Researcher: Which surface of the target does this nanobody cover? The target is a RelE/ParE family toxin from a type II toxin-antitoxin system in Bacillales.

Target sequence: MNRSIIWLPTVRAKLIQFRSERFTPEETFDFISQVVLEVEDYLMNPIIGKTYMEEFGEYKGITRIVVKKFRIYFEQVDGVFTIVALLFPGEK

Starting nanobody: DVQLVESGGGLVQPGGSLRLSCAASGFKFSDYGMGWFRQAPGKEREFIGAIEWSGGPTYYADSEQGRFTISRDNSKNTLYLQMNSLRPEDTAVYYCAKSETWLIGGNGGDGYNYWGQGTLVTVSS

Backbone model:
Amino acid sequence: MNRSIIWLPTVRAKLIQFRSERFTPEETFDFISQVVLEVEDYLMNPIIGKTYMEEFGEYKGITRIVVKKFRIYFEQVDGVFTIVALLFPGEK
Amino acid sequence: DVQLVESGGGLVQPGGSLRLSCAASGFKFSDYGMGWFRQAPGKEREFIGAIEWSGGPTYYADSEQGRFTISRDNSKNTLYLQMNSLRPEDTAVYYCAKSETWLIGGNGGDGYNYWGQGTLVTVSS
Repeated sequence: MNRSIIWLPTVRAKLIQFRSERFTPEETFDFISQVVLEVEDYLMNPIIGKTYMEEFGEYKGITRIVVKKFRIYFEQVDGVFTIVALLFPGEK
Repeated sequence: DVQLVESGGGLVQPGGSLRLSCAASGFKFSDYGMGWFRQAPGKEREFIGAIEWSGGPTYYADSEQGRFTISRDNSKNTLYLQMNSLRPEDTAVYYCAKSETWLIGGNGGDGYNYWGQGTLVTVSS
């Protein structure tokens, strides 16, 4: 497969700051590591019908998927997938 | 070919210190998170801690008591584990592991796709 995945530095920085009152620090890192793995697995082997292109707002025209209630926004050019934004569960 | 080679293990007296190294090759070391695990005889593999690709935040098991410090030198493709105030219960084979991604893998080992062969640390009088 001729695909590559780039996570913008701002997205990486945001993800590692995720916190939940339900999780210890160790459980939190397990959780976000699974988010990253699932996003990359999907983008390398996408399932048709799992994506949505935003019609309105700040992310208009950008494709998203949902992983563990995180909204993951990405753009794709010539097999290069760039993760450009991420929203936490329940984030507006 | 991805290779991880741990070194620095050996026999040490209680209260002593050791610094383990993990030399990495066959991949762009600075793109990936790395972790340290250990396995004592007859026990399950235990997560010690992990460090992100950049060498920024380090992350330790909830049971960690501040005796161990993880660091990395991306210019030398090397991961380190500094162990202080060693106790007999620290006796184990110590493994470094490469994350599949820029972030760390899970504390049970999921998300680490390459493992070293380990280096034995024995803490005994």

Modeller: It covers a mostly helical face, where the target's hydrophobic L15, I16, F29, I32, V36 and L37 lie beside acidic E26, D30, E40 and D41. The binder's CDR3 loop supplies most contacts, joined by CDR2 and the framework. All structures here are computed, as is every verdict on whether binding rises, falls or holds; nothing is measured. Each mutant is compared with the baseline, the best design so far, and numbering runs sequentially along each chain.

Researcher: The binder's G105 lightly brushes target D30 and S33. What does G105P do?

Modeller: It is predicted to impair binding, so the baseline stays. No reliable bound arrangement emerges. Proline may forbid a backbone shape that glycine allows in CDR3.

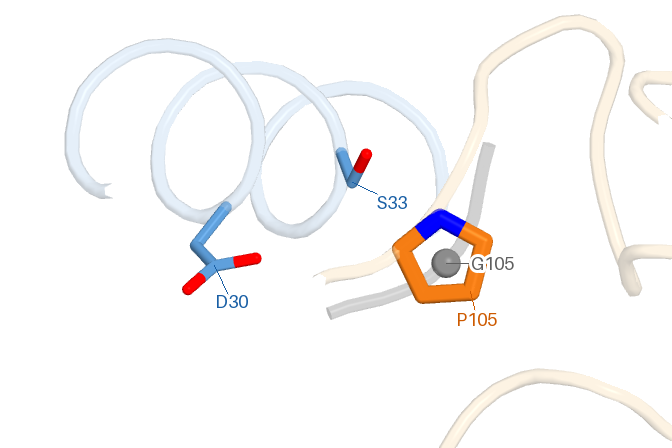
G105P near target D30 and S33, with the old side chain gray, the new one orange and target residues blue. The close-ups each come from a single predicted structure, whose polar contacts are dashed; some don't hold up in repeat predictions, and the text doesn't count them.

Researcher: E100 in CDR3 rests against target L37. How does E100R fare?

Modeller: Predicted affinity increases, and this mutant becomes the baseline. Arginine keeps the L37 contact and adds a salt bridge to target D41, although binder N107 stops packing against target E26. A positive charge probably suits this acidic edge better than a negative one.

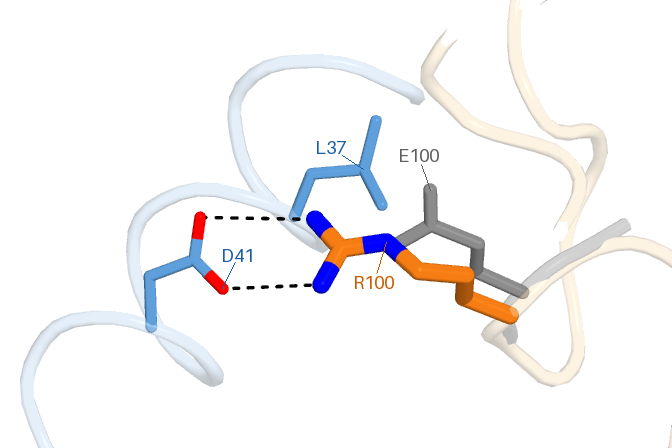
E100R with target L37 and D41.

Researcher: Y59 in CDR2 and I104 in CDR3 both lean on target F29. What about Y59G together with I104F?

Modeller: Computed binding goes up sharply, and both substitutions carry forward. F104 lies against F29 and its backbone hydrogen-bonds to target S33, while G59 hardly reaches F29. Binder P57 now meets target I16, and framework D62 gains contacts with target T24 and E26; binder L103 loses its packing against S33. Aromatic pairing and the room left by tyrosine may allow a closer fit, but neither substitution can be credited alone.

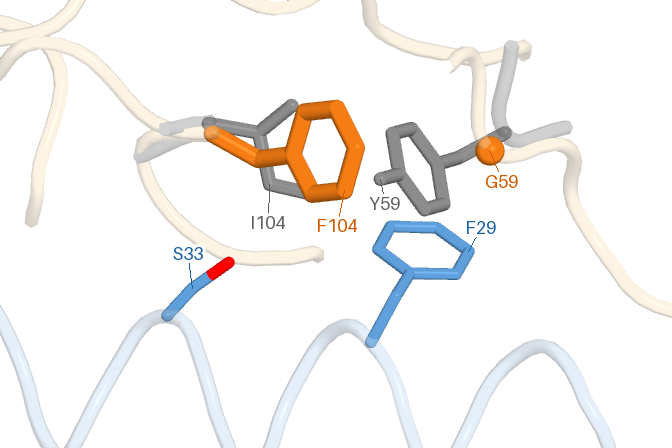
I104F and Y59G with target F29 and S33.

Researcher: In CDR3, T101 touches target V36, L37 and E40, while N107 hydrogen-bonds to target E26 and, through its backbone, D30. What follows from T101S with N107R?

Modeller: The pair is expected to hurt greatly and is dropped. S101 scarcely reaches its neighbours, and R107 trades the hydrogen bonds for a salt bridge with D30. The framework contact also loosens: binder D62 loses its packing and hydrogen bond with target T24, plus its backbone bond to E26. The salt bridge apparently cannot offset these losses, though the blame cannot be divided between the substitutions.

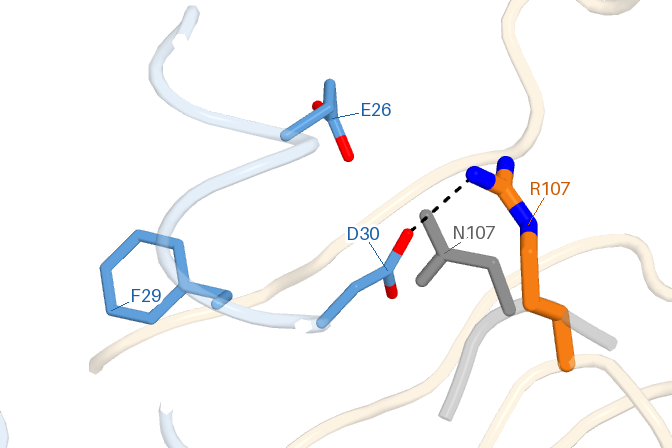
N107R with target E26, F29 and D30.

Researcher: G111 in CDR3 just grazes target L37. What happens with G111Y?

Modeller: Predicted affinity decreases steeply, so glycine stays. Tyrosine settles against target S33 and L37, and the backbone of binder G106 bonds to target D30, but binder D62 loosens in the same way. Bulk here may shift the nanobody at the expense of its framework contact.

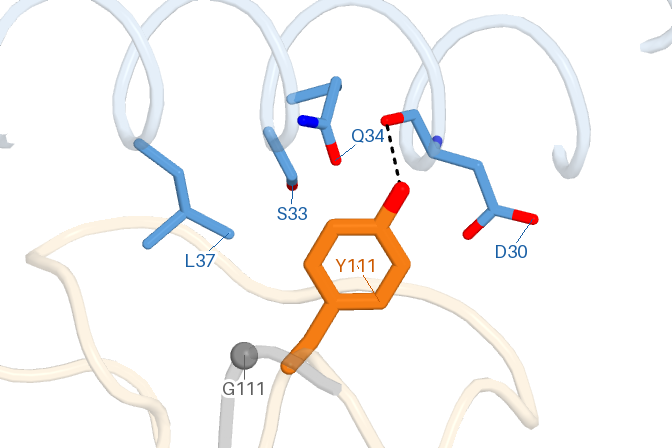
G111Y with target D30, S33, Q34 and L37.

Researcher: L103 in CDR3 sits among target I16, I32 and V36. And L103S?

Modeller: That is predicted to be very harmful, and leucine is kept. Serine retains only V36. A short polar side chain probably leaves this hydrophobic patch poorly filled.

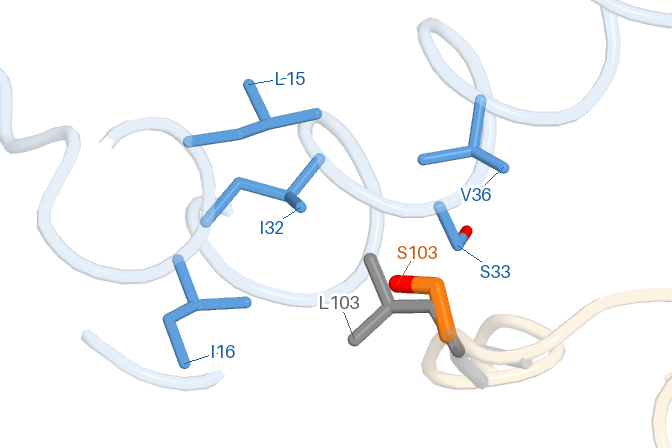
L103S with target L15, I16, I32, S33 and V36.

Researcher: Its CDR3 neighbour W102 spans target W7, on a strand, and the helical R12, L15, I16 and V36. What does W102I give?

Modeller: Computed binding goes far down, leaving the baseline unchanged. The mutant's placement is too uncertain to describe contacts. Isoleucine is hydrophobic, but presumably cannot cover the area of tryptophan's broad, flat rings.

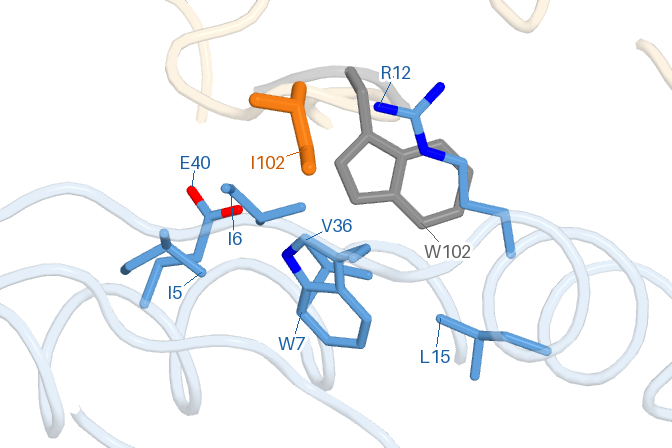
W102I with target I5, I6, W7, R12, L15, V36 and E40.

Researcher: Suppose T101L comes with G106Y. In CDR3, the threonine contacts target V36, L37 and E40, and the glycine skims target D30, S33 and Q34.

Modeller: Together they are predicted to impair binding severely, and neither is retained. There is no dependable model of this complex. Both add bulk where the loop meets the helix, so crowding is plausible, from either or both.

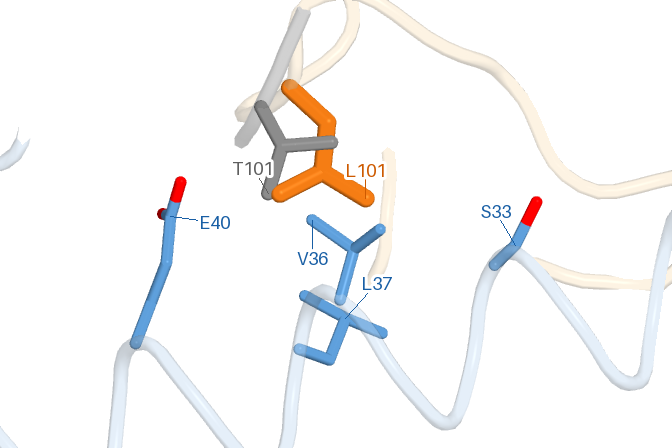
T101L with target S33, V36, L37 and E40.

Researcher: What about N107P, at the binder asparagine that hydrogen-bonds to target E26 and D30?

Modeller: It is expected to hurt considerably, so asparagine remains. Proline still touches D30, but those hydrogen bonds vanish and binder D62 loosens, even as binder L103 and F104 gain packing against target S33. Proline has neither a backbone NH nor a polar side chain, which likely matters beside these acidic residues.

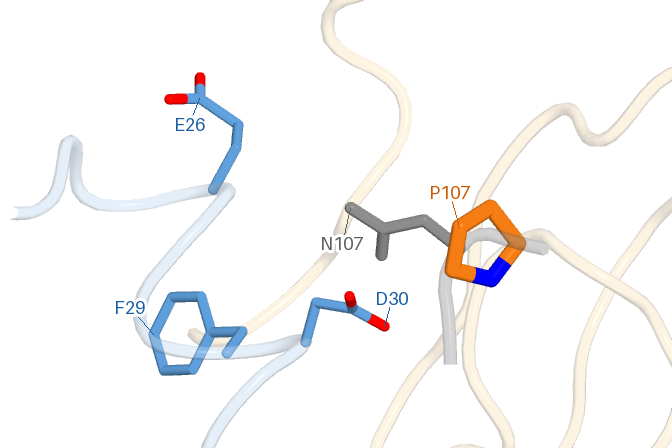
N107P with target E26, F29 and D30.

Researcher: G59 in CDR2 makes only glancing contact with target F29. How does G59S compare?

Modeller: Predicted affinity decreases markedly, and the baseline keeps glycine. Serine forms a hydrogen bond to target D30, while binder D62 loses target T24 and its backbone bond to target E26. Even a small side chain here may alter how the nanobody sits.

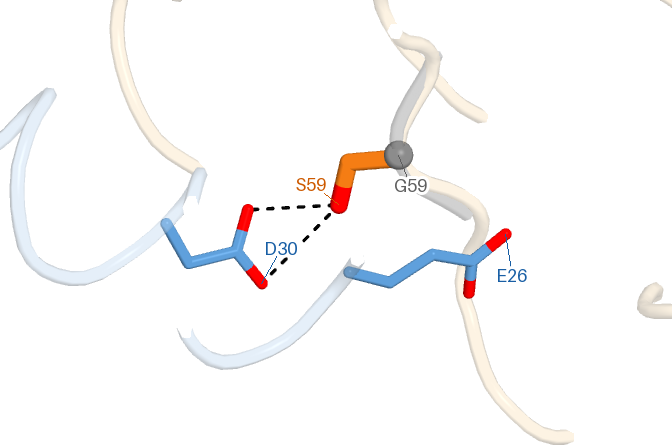
G59S with target E26 and D30, the old binder laid onto the new pose.

Researcher: Binder F104 lies against target F29, with a backbone bond to target S33. What is the effect of F104V?

Modeller: Computed binding goes down a long way, so phenylalanine stays. Valine only brushes F29 and S33, the hydrogen bond disappears, and binder D62 loosens. This position seems to need more reach than valine offers.

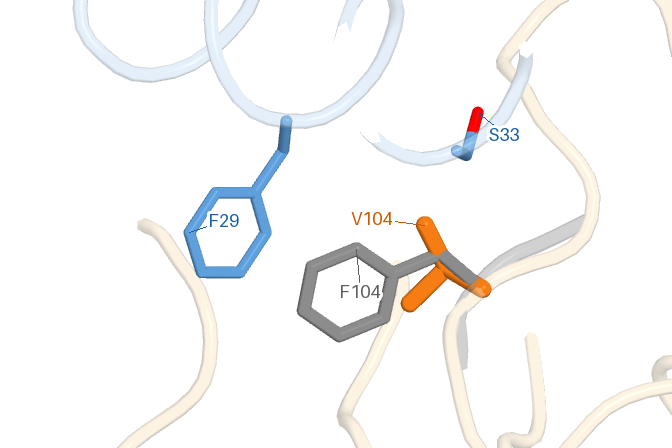
F104V with target F29 and S33.

Researcher: And W102E, replacing the binder tryptophan that contacts target W7, R12, L15, I16 and V36?

Modeller: It is predicted to be highly harmful and is set aside. No trustworthy pose results. Glutamate could in principle pair with R12, but it probably sacrifices ring packing and puts charge into largely nonpolar surroundings.

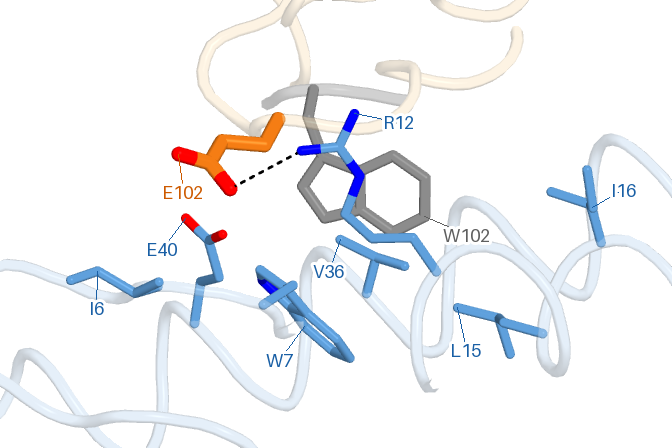
W102E with target I6, W7, R12, L15, I16, V36 and E40.

Researcher: Back at binder G111, with its faint touch on target L37, what does G111L do?

Modeller: This substitution is expected to hurt a great deal, so the baseline stands. Like tyrosine, leucine meets target S33 and L37, binder G106 gains a backbone bond to target D30, and binder D62 loosens. The same pattern from aromatic and aliphatic side chains suggests that size is the trouble.

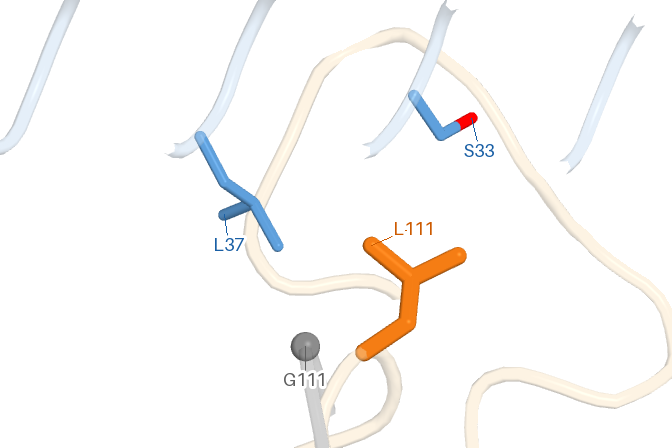
G111L with target S33 and L37.

Researcher: In CDR2, P57 rests on target I16 and G59 grazes target F29. What about P57R with G59Y?

Modeller: Predicted affinity decreases greatly, and neither carries forward. R57 hydrogen-bonds to the backbone of I16 and touches F29, but sits near the positive target R19. Y59 contacts target E26 and F29, while binder D62 loses target T24 and its bond to the E26 backbone. Charge repulsion, renewed bulk at 59, or both could be responsible.

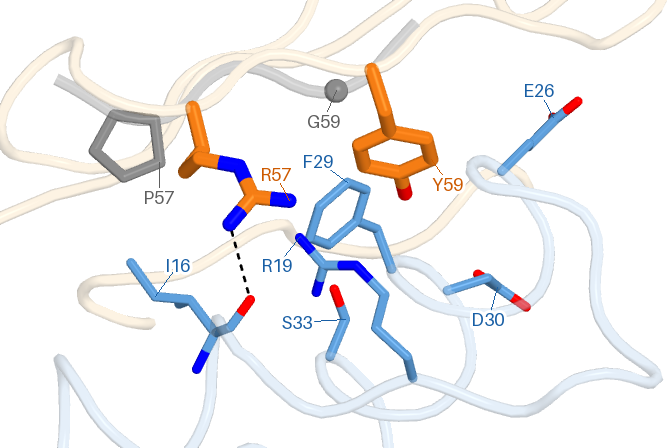
P57R and G59Y with target I16, R19, E26, F29, D30 and S33.

Researcher: How does W102F fare, given that the binder's tryptophan touches target W7, R12, L15, I16 and V36?

Modeller: It is predicted to impair binding strongly, and tryptophan stays. Phenylalanine holds W7, R12 and V36 but misses L15 and I16. Binder D31 gains a salt bridge to R12 and binder W53 reaches I16, while binder D62 loosens. Aromatic character alone appears insufficient without the larger ring system.

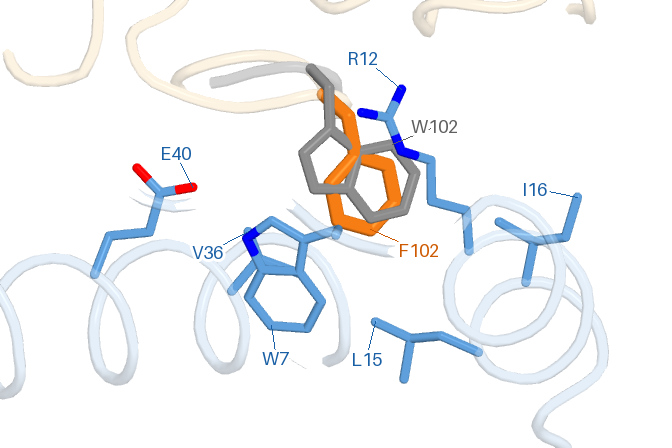
W102F with target W7, R12, L15, I16, V36 and E40.

Researcher: In the current baseline, binder G105 lies just within reach of target Q34 and L37. What comes of G105H?

Modeller: Computed binding goes down substantially, so glycine is retained. As with proline, the binder cannot be placed with confidence. The loop may need glycine's small size or backbone freedom here.

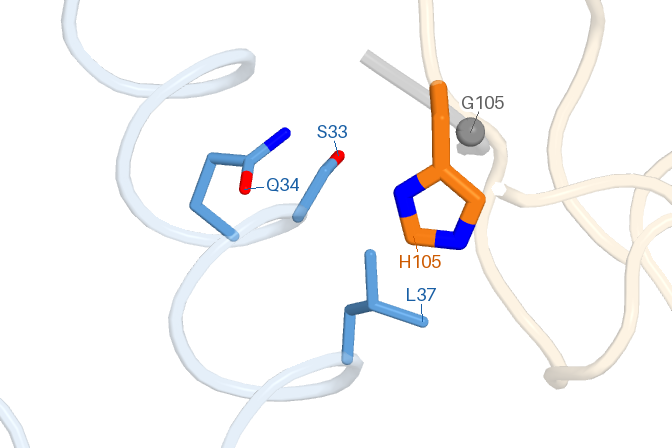
G105H with target S33, Q34 and L37.

Researcher: What about L103R, where the binder's leucine nestles against target I16, I32 and V36?

Modeller: It is predicted to be very harmful and is not adopted. Its bound geometry is uncertain, so contacts offer no explanation. Taken with serine, it suggests that this patch needs a nonpolar partner.

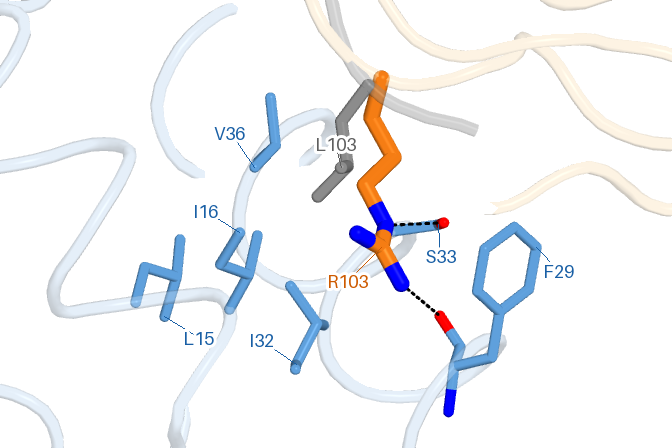
L103R with target L15, I16, F29, I32, S33 and V36.

Researcher: Binder P57 contacts target I16. What does P57T do?

Modeller: It is predicted to improve binding and becomes the baseline. Threonine keeps I16 and also meets target F29. Its branched side chain, perhaps aided by a freer backbone, may bridge these hydrophobic residues.

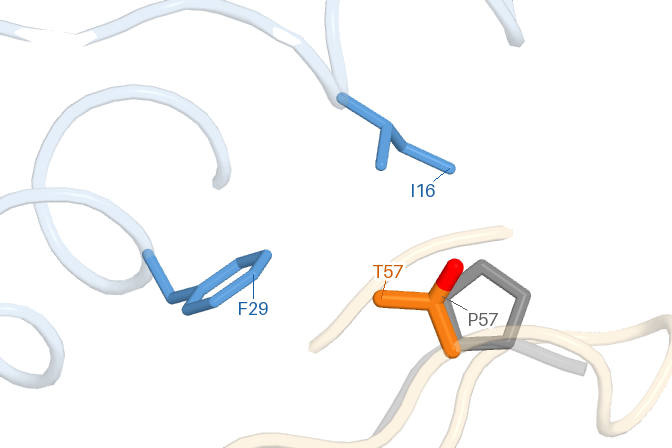
P57T with target I16 and F29.

Researcher: Which design ranks highest overall?

Modeller: The one carrying P57T, Y59G, E100R and I104F. Its predicted binding is far better than the starting nanobody's, and its interface is modelled with confidence.

Final sequence: DVQLVESGGGLVQPGGSLRLSCAASGFKFSDYGMGWFRQAPGKEREFIGAIEWSGGTTGYADSEQGRFTISRDNSKNTLYLQMNSLRPEDTAVYYCAKSRTWLFGGNGGDGYNYWGQGTLVTVSS

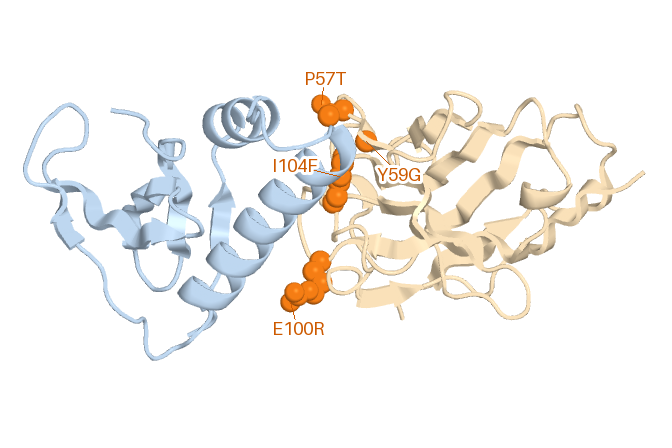
The whole final complex, with the target pale blue, the binder pale orange and side chains that differ from the start as orange spheres.

Researcher: What does this target want from a binder?

Modeller: The predictions favor a hydrophobic CDR3 core: tryptophan at 102 reaching across target W7, R12, L15, I16 and V36, leucine at 103 against target I16, I32 and V36, and phenylalanine at 104 on target F29. Around it, they favor arginine at 100 beside target D41, asparagine at 107 bonding to target E26 and D30, and threonine at 57 spanning target I16 and F29. Binder T101 also contributes contacts, though no mutant changes it alone.

They disfavor shrinking the core residues, putting charge at 102 or 103, placing proline at 107, or replacing the binder's glycines at 59, 105 and 111. They also favor keeping framework D62 against target T24 and E26: several mutants gain a local contact while loosening that one, and their predicted affinity decreases.